# Mutating a nanobody at its interface with cytochrome P450

The target, cytochrome P450 (possibly a single domain of it): MAEKDILGTASDDPVAAKWQVVRDMDANLIDKALVEAAYANPALRALFPLVSHGSLQFSRCTRFPWSQDLPSIFPYDGERHFRVRRLHEPRGSGREQIGGPVTADEAVELVASHLPAGCGPALDGTPDDLESLS

The starting nanobody (VHH): QVQLQESGGGLVQAGGSLRLSCAASGSISSLYAFGWYRQAPGKEREQVAGINFPVDAEYADSVKGRFTISRDNDTVYLQMNSLKPEDTAVYYCAAYSPGRGRPVSYKRYWGQGTQVTVSS

In silico complex, binder last:
Amino acid sequence: MAEKDILGTASDDPVAAKWQVVRDMDANLIDKALVEAAYANPALRALFPLVSHGSLQFSRCTRFPWSQDLPSIFPYDGERHFRVRRLHEPRGSGREQIGGPVTADEAVELVASHLPAGCGPALDGTPDDLESLS
Amino acid sequence: QVQLQESGGGLVQAGGSLRLSCAASGSISSLYAFGWYRQAPGKEREQVAGINFPVDAEYADSVKGRFTISRDNDTVYLQMNSLKPEDTAVYYCAAYSPGRGRPVSYKRYWGQGTQVTVSS
Repeated sequence: MAEKDILGTASDDPVAAKWQVVRDMDANLIDKALVEAAYANPALRALFPLVSHGSLQFSRCTRFPWSQDLPSIFPYDGERHFRVRRLHEPRGSGREQIGGPVTADEAVELVASHLPAGCGPALDGTPDDLESLS
Repeated sequence: QVQLQESGGGLVQAGGSLRLSCAASGSISSLYAFGWYRQAPGKEREQVAGINFPVDAEYADSVKGRFTISRDNDTVYLQMNSLKPEDTAVYYCAAYSPGRGRPVSYKRYWGQGTQVTVSS
């Protein structure tokens, strides 16, 4: 019996495939040091990464429309500093802002420490499929 | 409240092209994803394409290489090339915002649909 690939093929592990896409993105789309810091973190590497206007966001699932209920990392003033926020929380709610300005490593730790209990690994599916895991 | 207005549907010969547009208006600041769906007579509504900001797109296998979803601010497009009679359906734009309650919930808004008819 042939030994399985540790990470599987790209078609067998959509989380690993998406991380490779994000890690290969042009530096003008996303800060490369940020991406590598996030990838080095086991909790974040297990989530599905999305890049939007220079921010690094994370989804609990791999398929459209994805989830947007986790902390995200935003560039701050272009000085290789970042701000960590929950976009799904209303501004002024006390829950939208988490921290910053911080370094890439600090931003990654802020996201990881603010993940909901039981968050991860990302489910190969849609947000509706996550609803059935409770 | 979010309103979605679709345009660009019509009658086209097999092998032809159409470009659908969907303009979003209203309380749109929280929208994070858009999709195109279609429903043929007697069939379930199915996802055709989805996009979350310009760098992430997803397609149904039946349309890969023929259809392209794109977004420009509050407008989402579906370029449909090499159309087949099997693509005949009502096409719906959808938009997504965070839901209330559970961490992974969402609220989905639908357009009214635009008919695409591909003659053989």

Residues are numbered sequentially along each chain, not by an antibody scheme. All structures and binding effects here are computed estimates that only experiments could confirm.

The site centered on a target loop, R63 to D69, which presented the aromatic rings of F64 and W66. The nanobody's CDR2 met this loop and reached target K18, M25, L50 and H53. Its CDR3 also covered the loop, along with target R60, H88 and a helix spanning P127 to E131. The starting nanobody served as the current lead until a design outperformed it.

## Around the target's aromatic loop

The first design was G50I/R102H. Binder G50 had only grazed target F64, while R102 formed a salt bridge with target E131. The predicted loss was large, and no reliable binding pose emerged. Crowding near F64 or removal of the arginine's charge could each have been responsible.

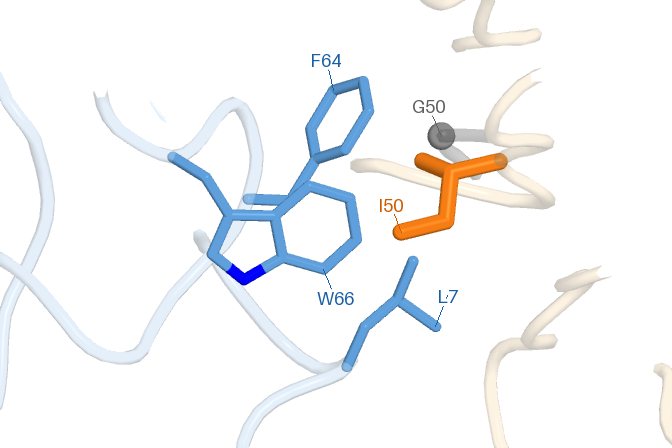
G50I near target L7, F64 and W66, with the old side chain in gray, the new one in orange and target residues in blue. The close-ups each come from a single predicted structure, whose polar contacts are dashed; the text follows the consensus of the predictions, so the two can differ.

G50H/F53W changed the same glycine together with binder F53, which rested against target H53. This design underperformed badly in silico. The complex could not be modelled with confidence, so a clash from either enlarged side chain was only a guess.

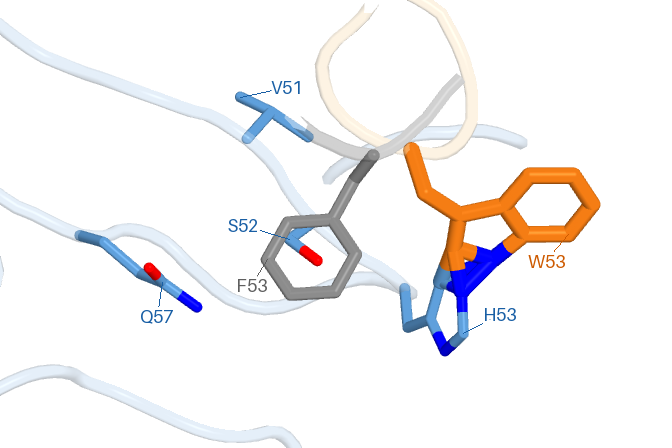
F53W beside target V51, S52, H53 and Q57.

In N52Y/F53H/E58L, the original N52 lay against target W66 and F53 against target H53. Binder E58 made a salt bridge with target R63 and a hydrogen bond to the F64 backbone. The combination was expected to hurt. The tyrosine added hydrogen bonds to target Q57 and Q68, and the histidine's backbone bonded to target S52, but the leucine touched only W66. New contacts with target E3 and K4 suggested that the nanobody had shifted, perhaps for want of its acidic anchor.

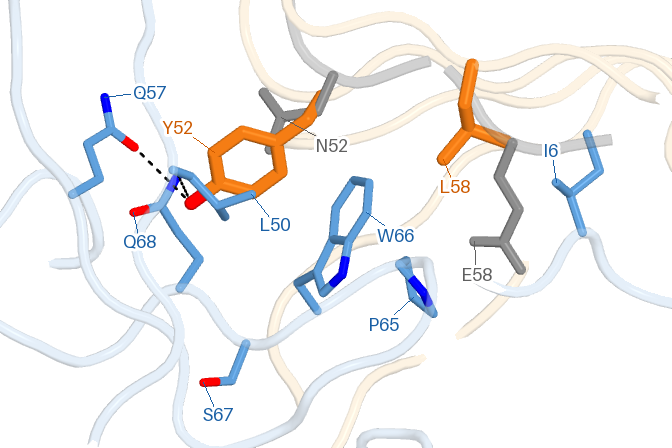
N52Y/E58L among target L50, Q57, W66 and Q68.

Y96P/P98N/Y106G altered CDR3, where Y96 contacted target F64 and P65, and P98 contacted target H88. Binder Y106 lay across target P65, P127 and D128, hydrogen-bonding to the aspartate. A large predicted loss followed, with no dependable pose. Removing two aromatic rings probably stripped away much of the contact surface, and moving a proline may have reshaped the loop.

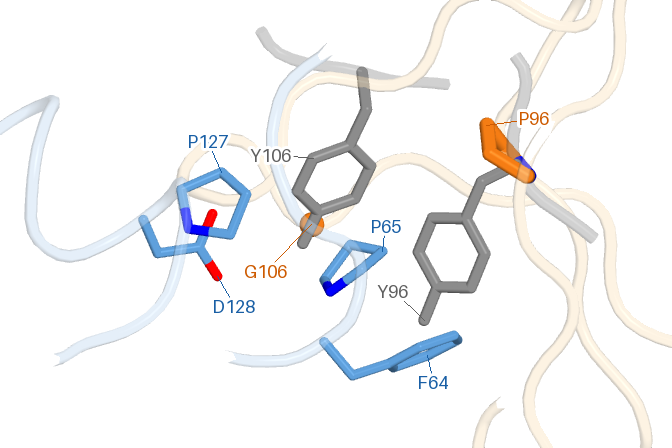
Y106G/Y96P, laid onto the earlier design's pose, with target F64, P65, P127 and D128.

F53L/E58G replaced the ring beside target H53 and the acid paired with target R63. It underperformed the current lead in silico. Neither new residue made much contact, and the framework picked up target E3, K4 and L7. As with E58L, losing the carboxylate coincided with contacts near the target's N-terminus, supporting the idea that it held the nanobody in register.

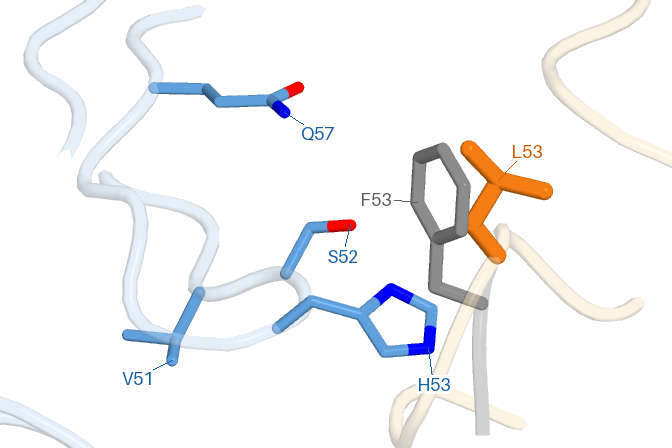
F53L next to target V51, S52, H53 and Q57.

G35E/G50F gave side chains to two binder glycines that each skimmed target F64. The pair was expected to hurt severely. No trustworthy pose was found; plausibly, these glycines had left space that the target's ring needed.

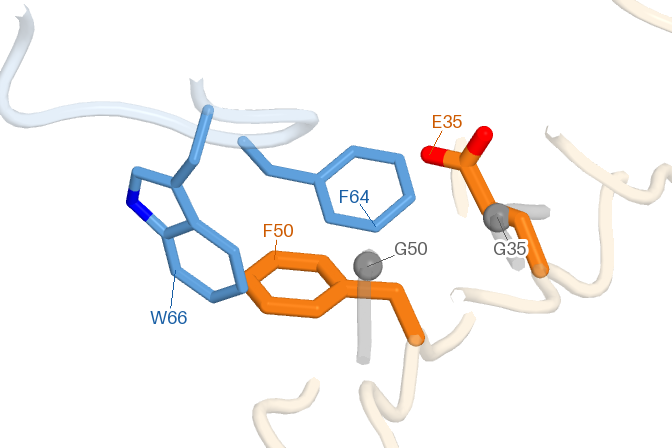
G50F/G35E with target F64 and W66.

N52I/K107T changed a neighbor of target W66 and a CDR3 lysine with no lasting target contact. Predicted binding stayed about level, and neither mutation was kept. The isoleucine reached target L50 as well as W66, so this position appeared to tolerate an aliphatic side chain.

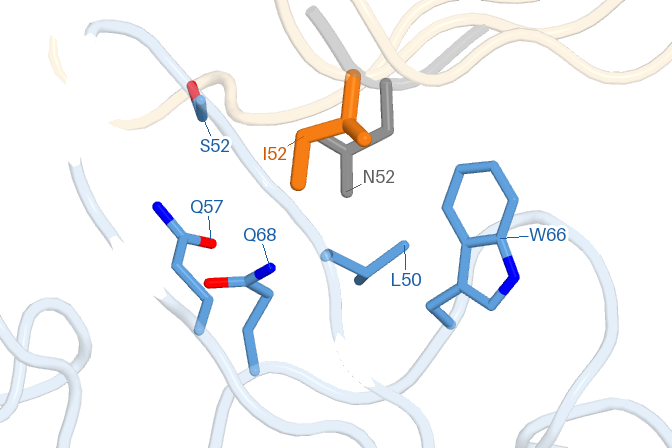
N52I amid target L50, S52, Q57, W66 and Q68.

G50M/N52I/E58L combined mutations at the binder positions facing target F64, W66 and R63. The outcome was a large predicted loss, with the pose unresolved. Since N52I had been tolerated and E58L had appeared in a milder loss, the methionine was the likeliest source of the extra damage.

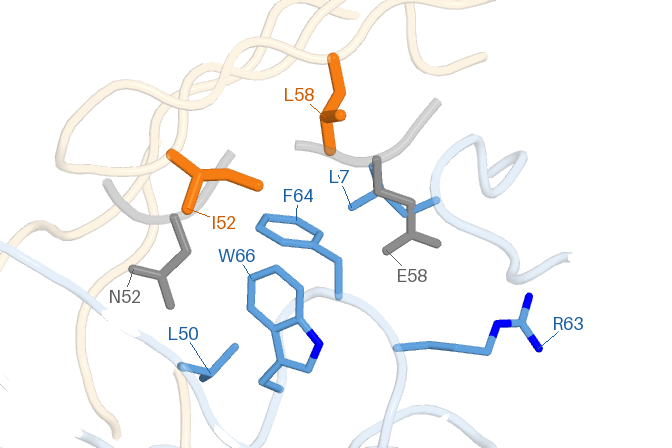
N52I/E58L near target L50, R63, F64 and W66.

## The flanks at target D69 and K18

In F34M/V104G, binder F34 had only brushed target F64. V104 sat against target R60, S67 and L130, with a backbone hydrogen bond to target D69. This design outperformed the start by a wide margin in silico and became the current lead. M34 remained peripheral, while G104 kept the backbone bond and gave up the valine's packing. Glycine may have relieved strain in CDR3, or methionine may have improved the nanobody's core; the contacts alone did not explain the gain.

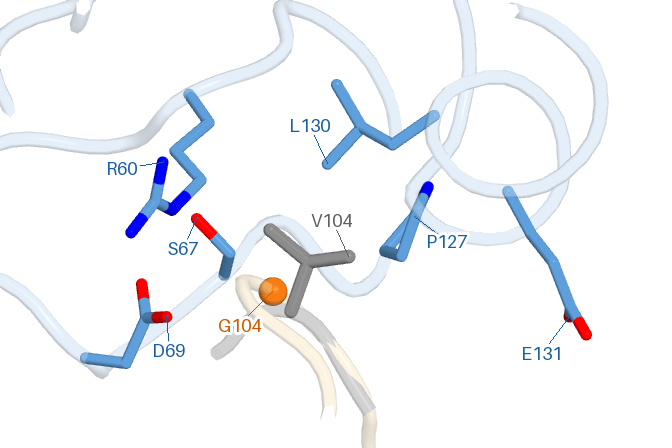
V104G with target R60, S67, D69 and L130.

D56S/P103D involved both flanks. Binder D56 formed a salt bridge with target K18, touched L50 and hydrogen-bonded to the V51 backbone, while binder P103 leaned on target R60. The predicted loss was heavy. The serine scarcely reached the target, and although D103 made a backbone bond to target D69, binder R102 traded target E131 for E89. Serine was probably too short, and replacing the proline may also have rearranged CDR3.

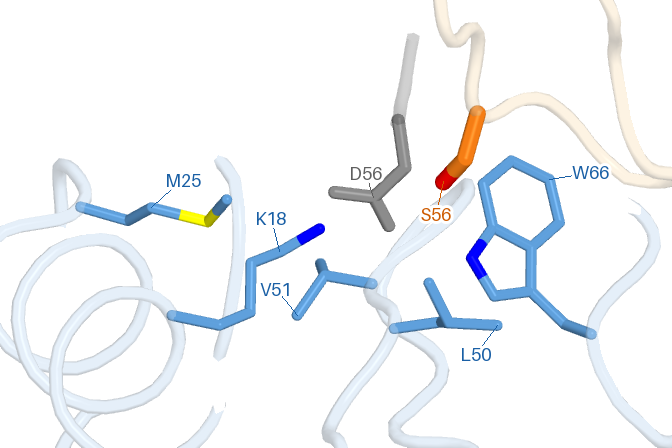
D56S facing target K18, M25, L50, V51 and W66.

N52L/V55I/D56N changed that same aspartate, the asparagine on target W66 and a valine in faint contact with target V51. It brought a predicted gain and was carried forward as the current lead. L52 stayed on W66, and I55 packed against target M25 and V51. N56 kept the bond to the V51 backbone and hydrogen-bonded to K18. Better hydrophobic coverage may have helped, and a charge at binder position 56 seemed dispensable while its hydrogen bonding survived.

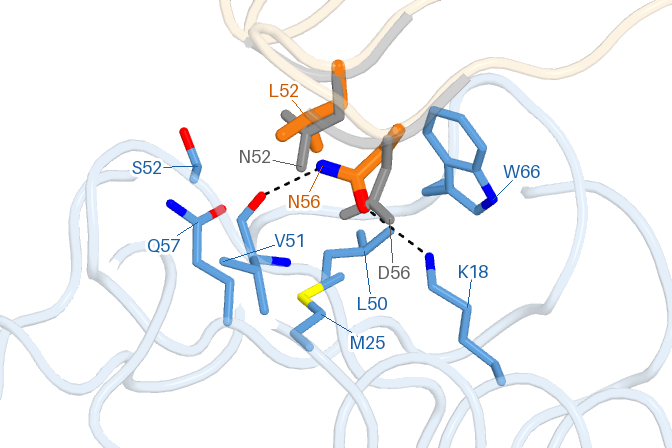
D56N/N52L with target K18, M25, L50, V51 and W66.

G35D/N56S/G104R replaced the glycine near target F64, the asparagine bonded to target K18 and V51, and the glycine bonded to target D69. It underperformed sharply in silico and yielded no credible pose. A charge beside an aromatic ring, a shortened polar side chain and renewed bulk in CDR3 were all possible causes.

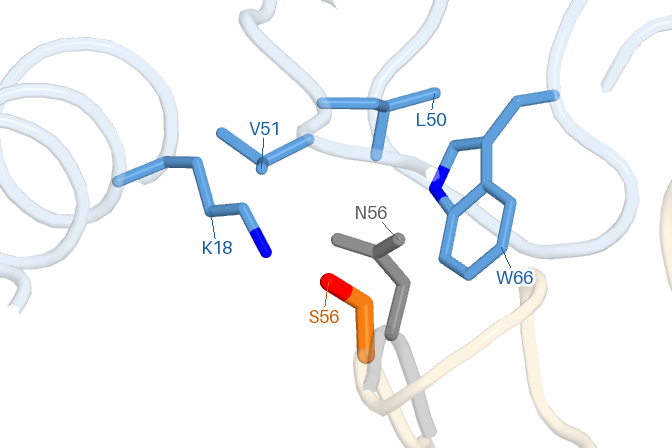
N56S beside target K18, L50, V51 and W66.

## From target S52 and H53 to R60 and R63

For P54D/R100P, the binder's proline had rested on target S52, and its arginine had no persistent partner. The prediction was essentially unchanged, so the current lead stood. D54 hydrogen-bonded to target S52 and H53, but binder F53 lost its contacts with both, and I55 left target M25. The gains and losses may have cancelled.

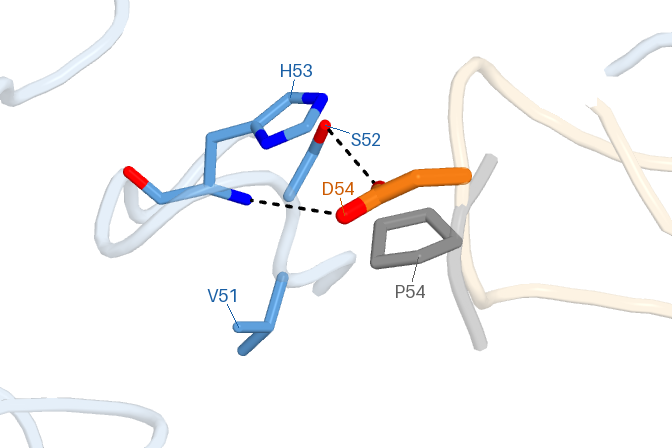
P54D alongside target V51, S52 and H53.

F53G/E58D shortened two binder side chains. F53 touched target H53 and bonded through its backbone to S52, while E58 engaged target R63, F64 and W66. The pair was expected to help, and this design became the current lead. D58 preserved both the salt bridge and the bond to the F64 backbone, whereas G53 made little contact. Binder A33 now met target F64 and P65, and L52 reached target L50. The smaller residues may have let the nanobody settle closer, though neither was tested alone.

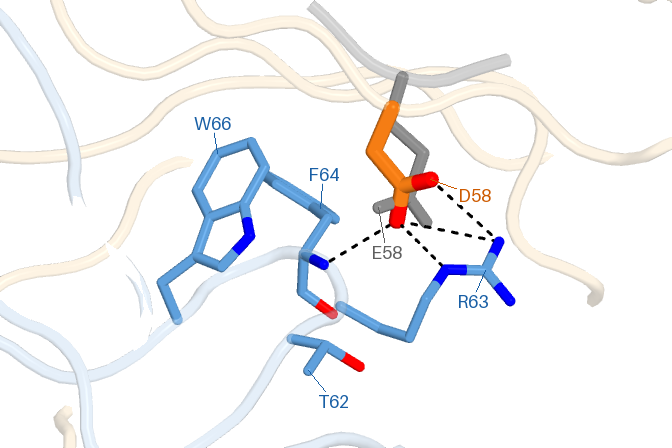
E58D with target T62, R63, F64 and W66.

I51Y/L52F/G53P rewrote three consecutive CDR2 residues. I51 lay at the fringe of target F64 and W66, L52 contacted target L50 and W66, and G53 just reached target S52. The result was a predicted loss, even though F52 added target S52 and Q57 and P53 made a backbone bond to S52. The contacts did not account for this; two bulky rings and a rigid proline may have strained the loop.

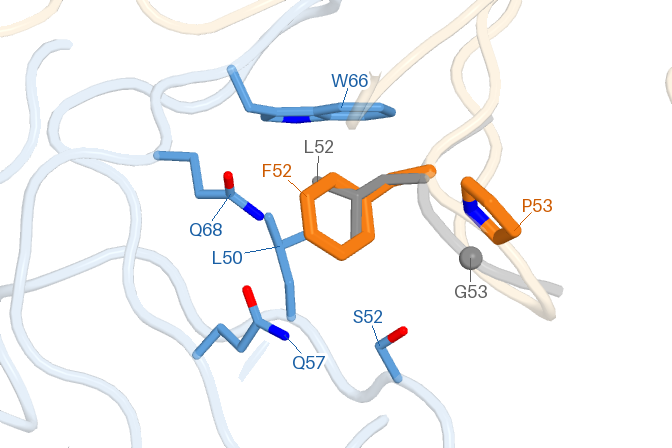
L52F/G53P among target L50, S52, Q57, W66 and Q68.

G50A/P103S changed the glycine bordering target F64 and W66 and the proline on target R60. It strongly underperformed in silico. S103 hydrogen-bonded to target R60 and D69, and A50 packed against F64, but binder A33 lost target F64 and P65. Even a methyl group may have pushed the target loop away, although the missing proline could equally have mattered.

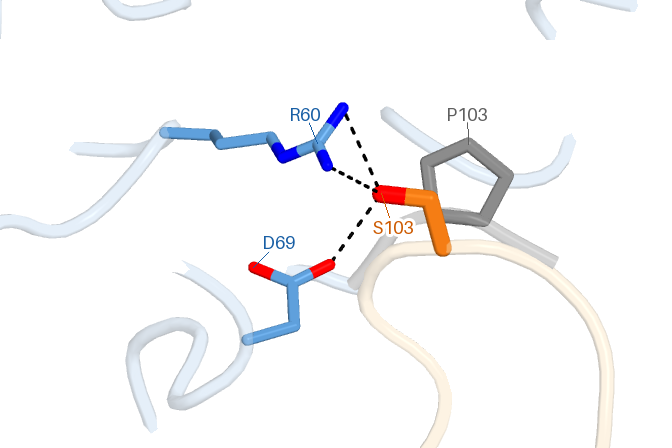
P103S near target R60 and D69.

## The whole interface

The best design carried F34M/N52L/F53G/V55I/D56N/E58D/V104G. It far outperformed the starting nanobody in silico, and its interface was modelled with confidence.

Its sequence: QVQLQESGGGLVQAGGSLRLSCAASGSISSLYAMGWYRQAPGKEREQVAGILGPINADYADSVKGRFTISRDNDTVYLQMNSLKPEDTAVYYCAAYSPGRGRPGSYKRYWGQGTQVTVSS

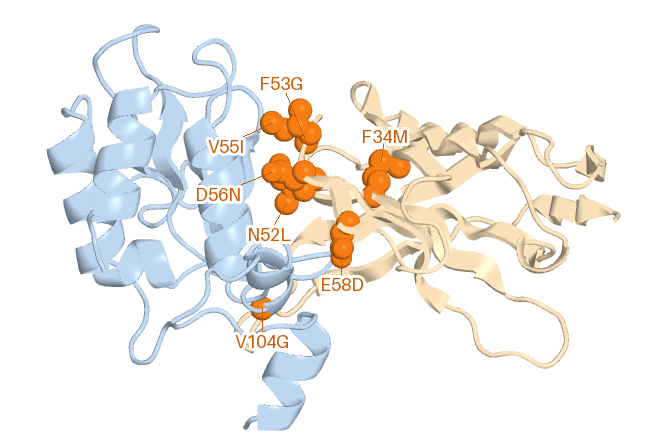
The whole final complex, with the target in pale blue, the binder in pale orange and side chains that differ from the start as orange spheres.

The predictions favored a binder that surrounded target F64, P65 and W66 with Y32, A33, Y37, Q47 and Y96, and placed an acid at position 58 to meet target R63. Elsewhere in CDR2, they favored aliphatic residues at 52 and 55, glycine at 53, and asparagine or aspartate at 56 to reach target K18 and the V51 backbone. In CDR3, the preferred design kept P98 on target H88, R102 on E131, P103 on R60 and Y106 on P127 and D128, with G104 bonding to target D69 through its backbone.

Predicted losses accompanied every side chain tried at binder G35 or G50, aromatic residues at 52, serine at 56, removal of the acid at 58, replacement of P103, and the joint replacement of Y96, P98 and Y106. Because these mutations came in combinations, each assignment remained an inference. Overall, the predictions favored leaving room for the target's aromatic loop and preserving the polar anchors over simply adding contacts.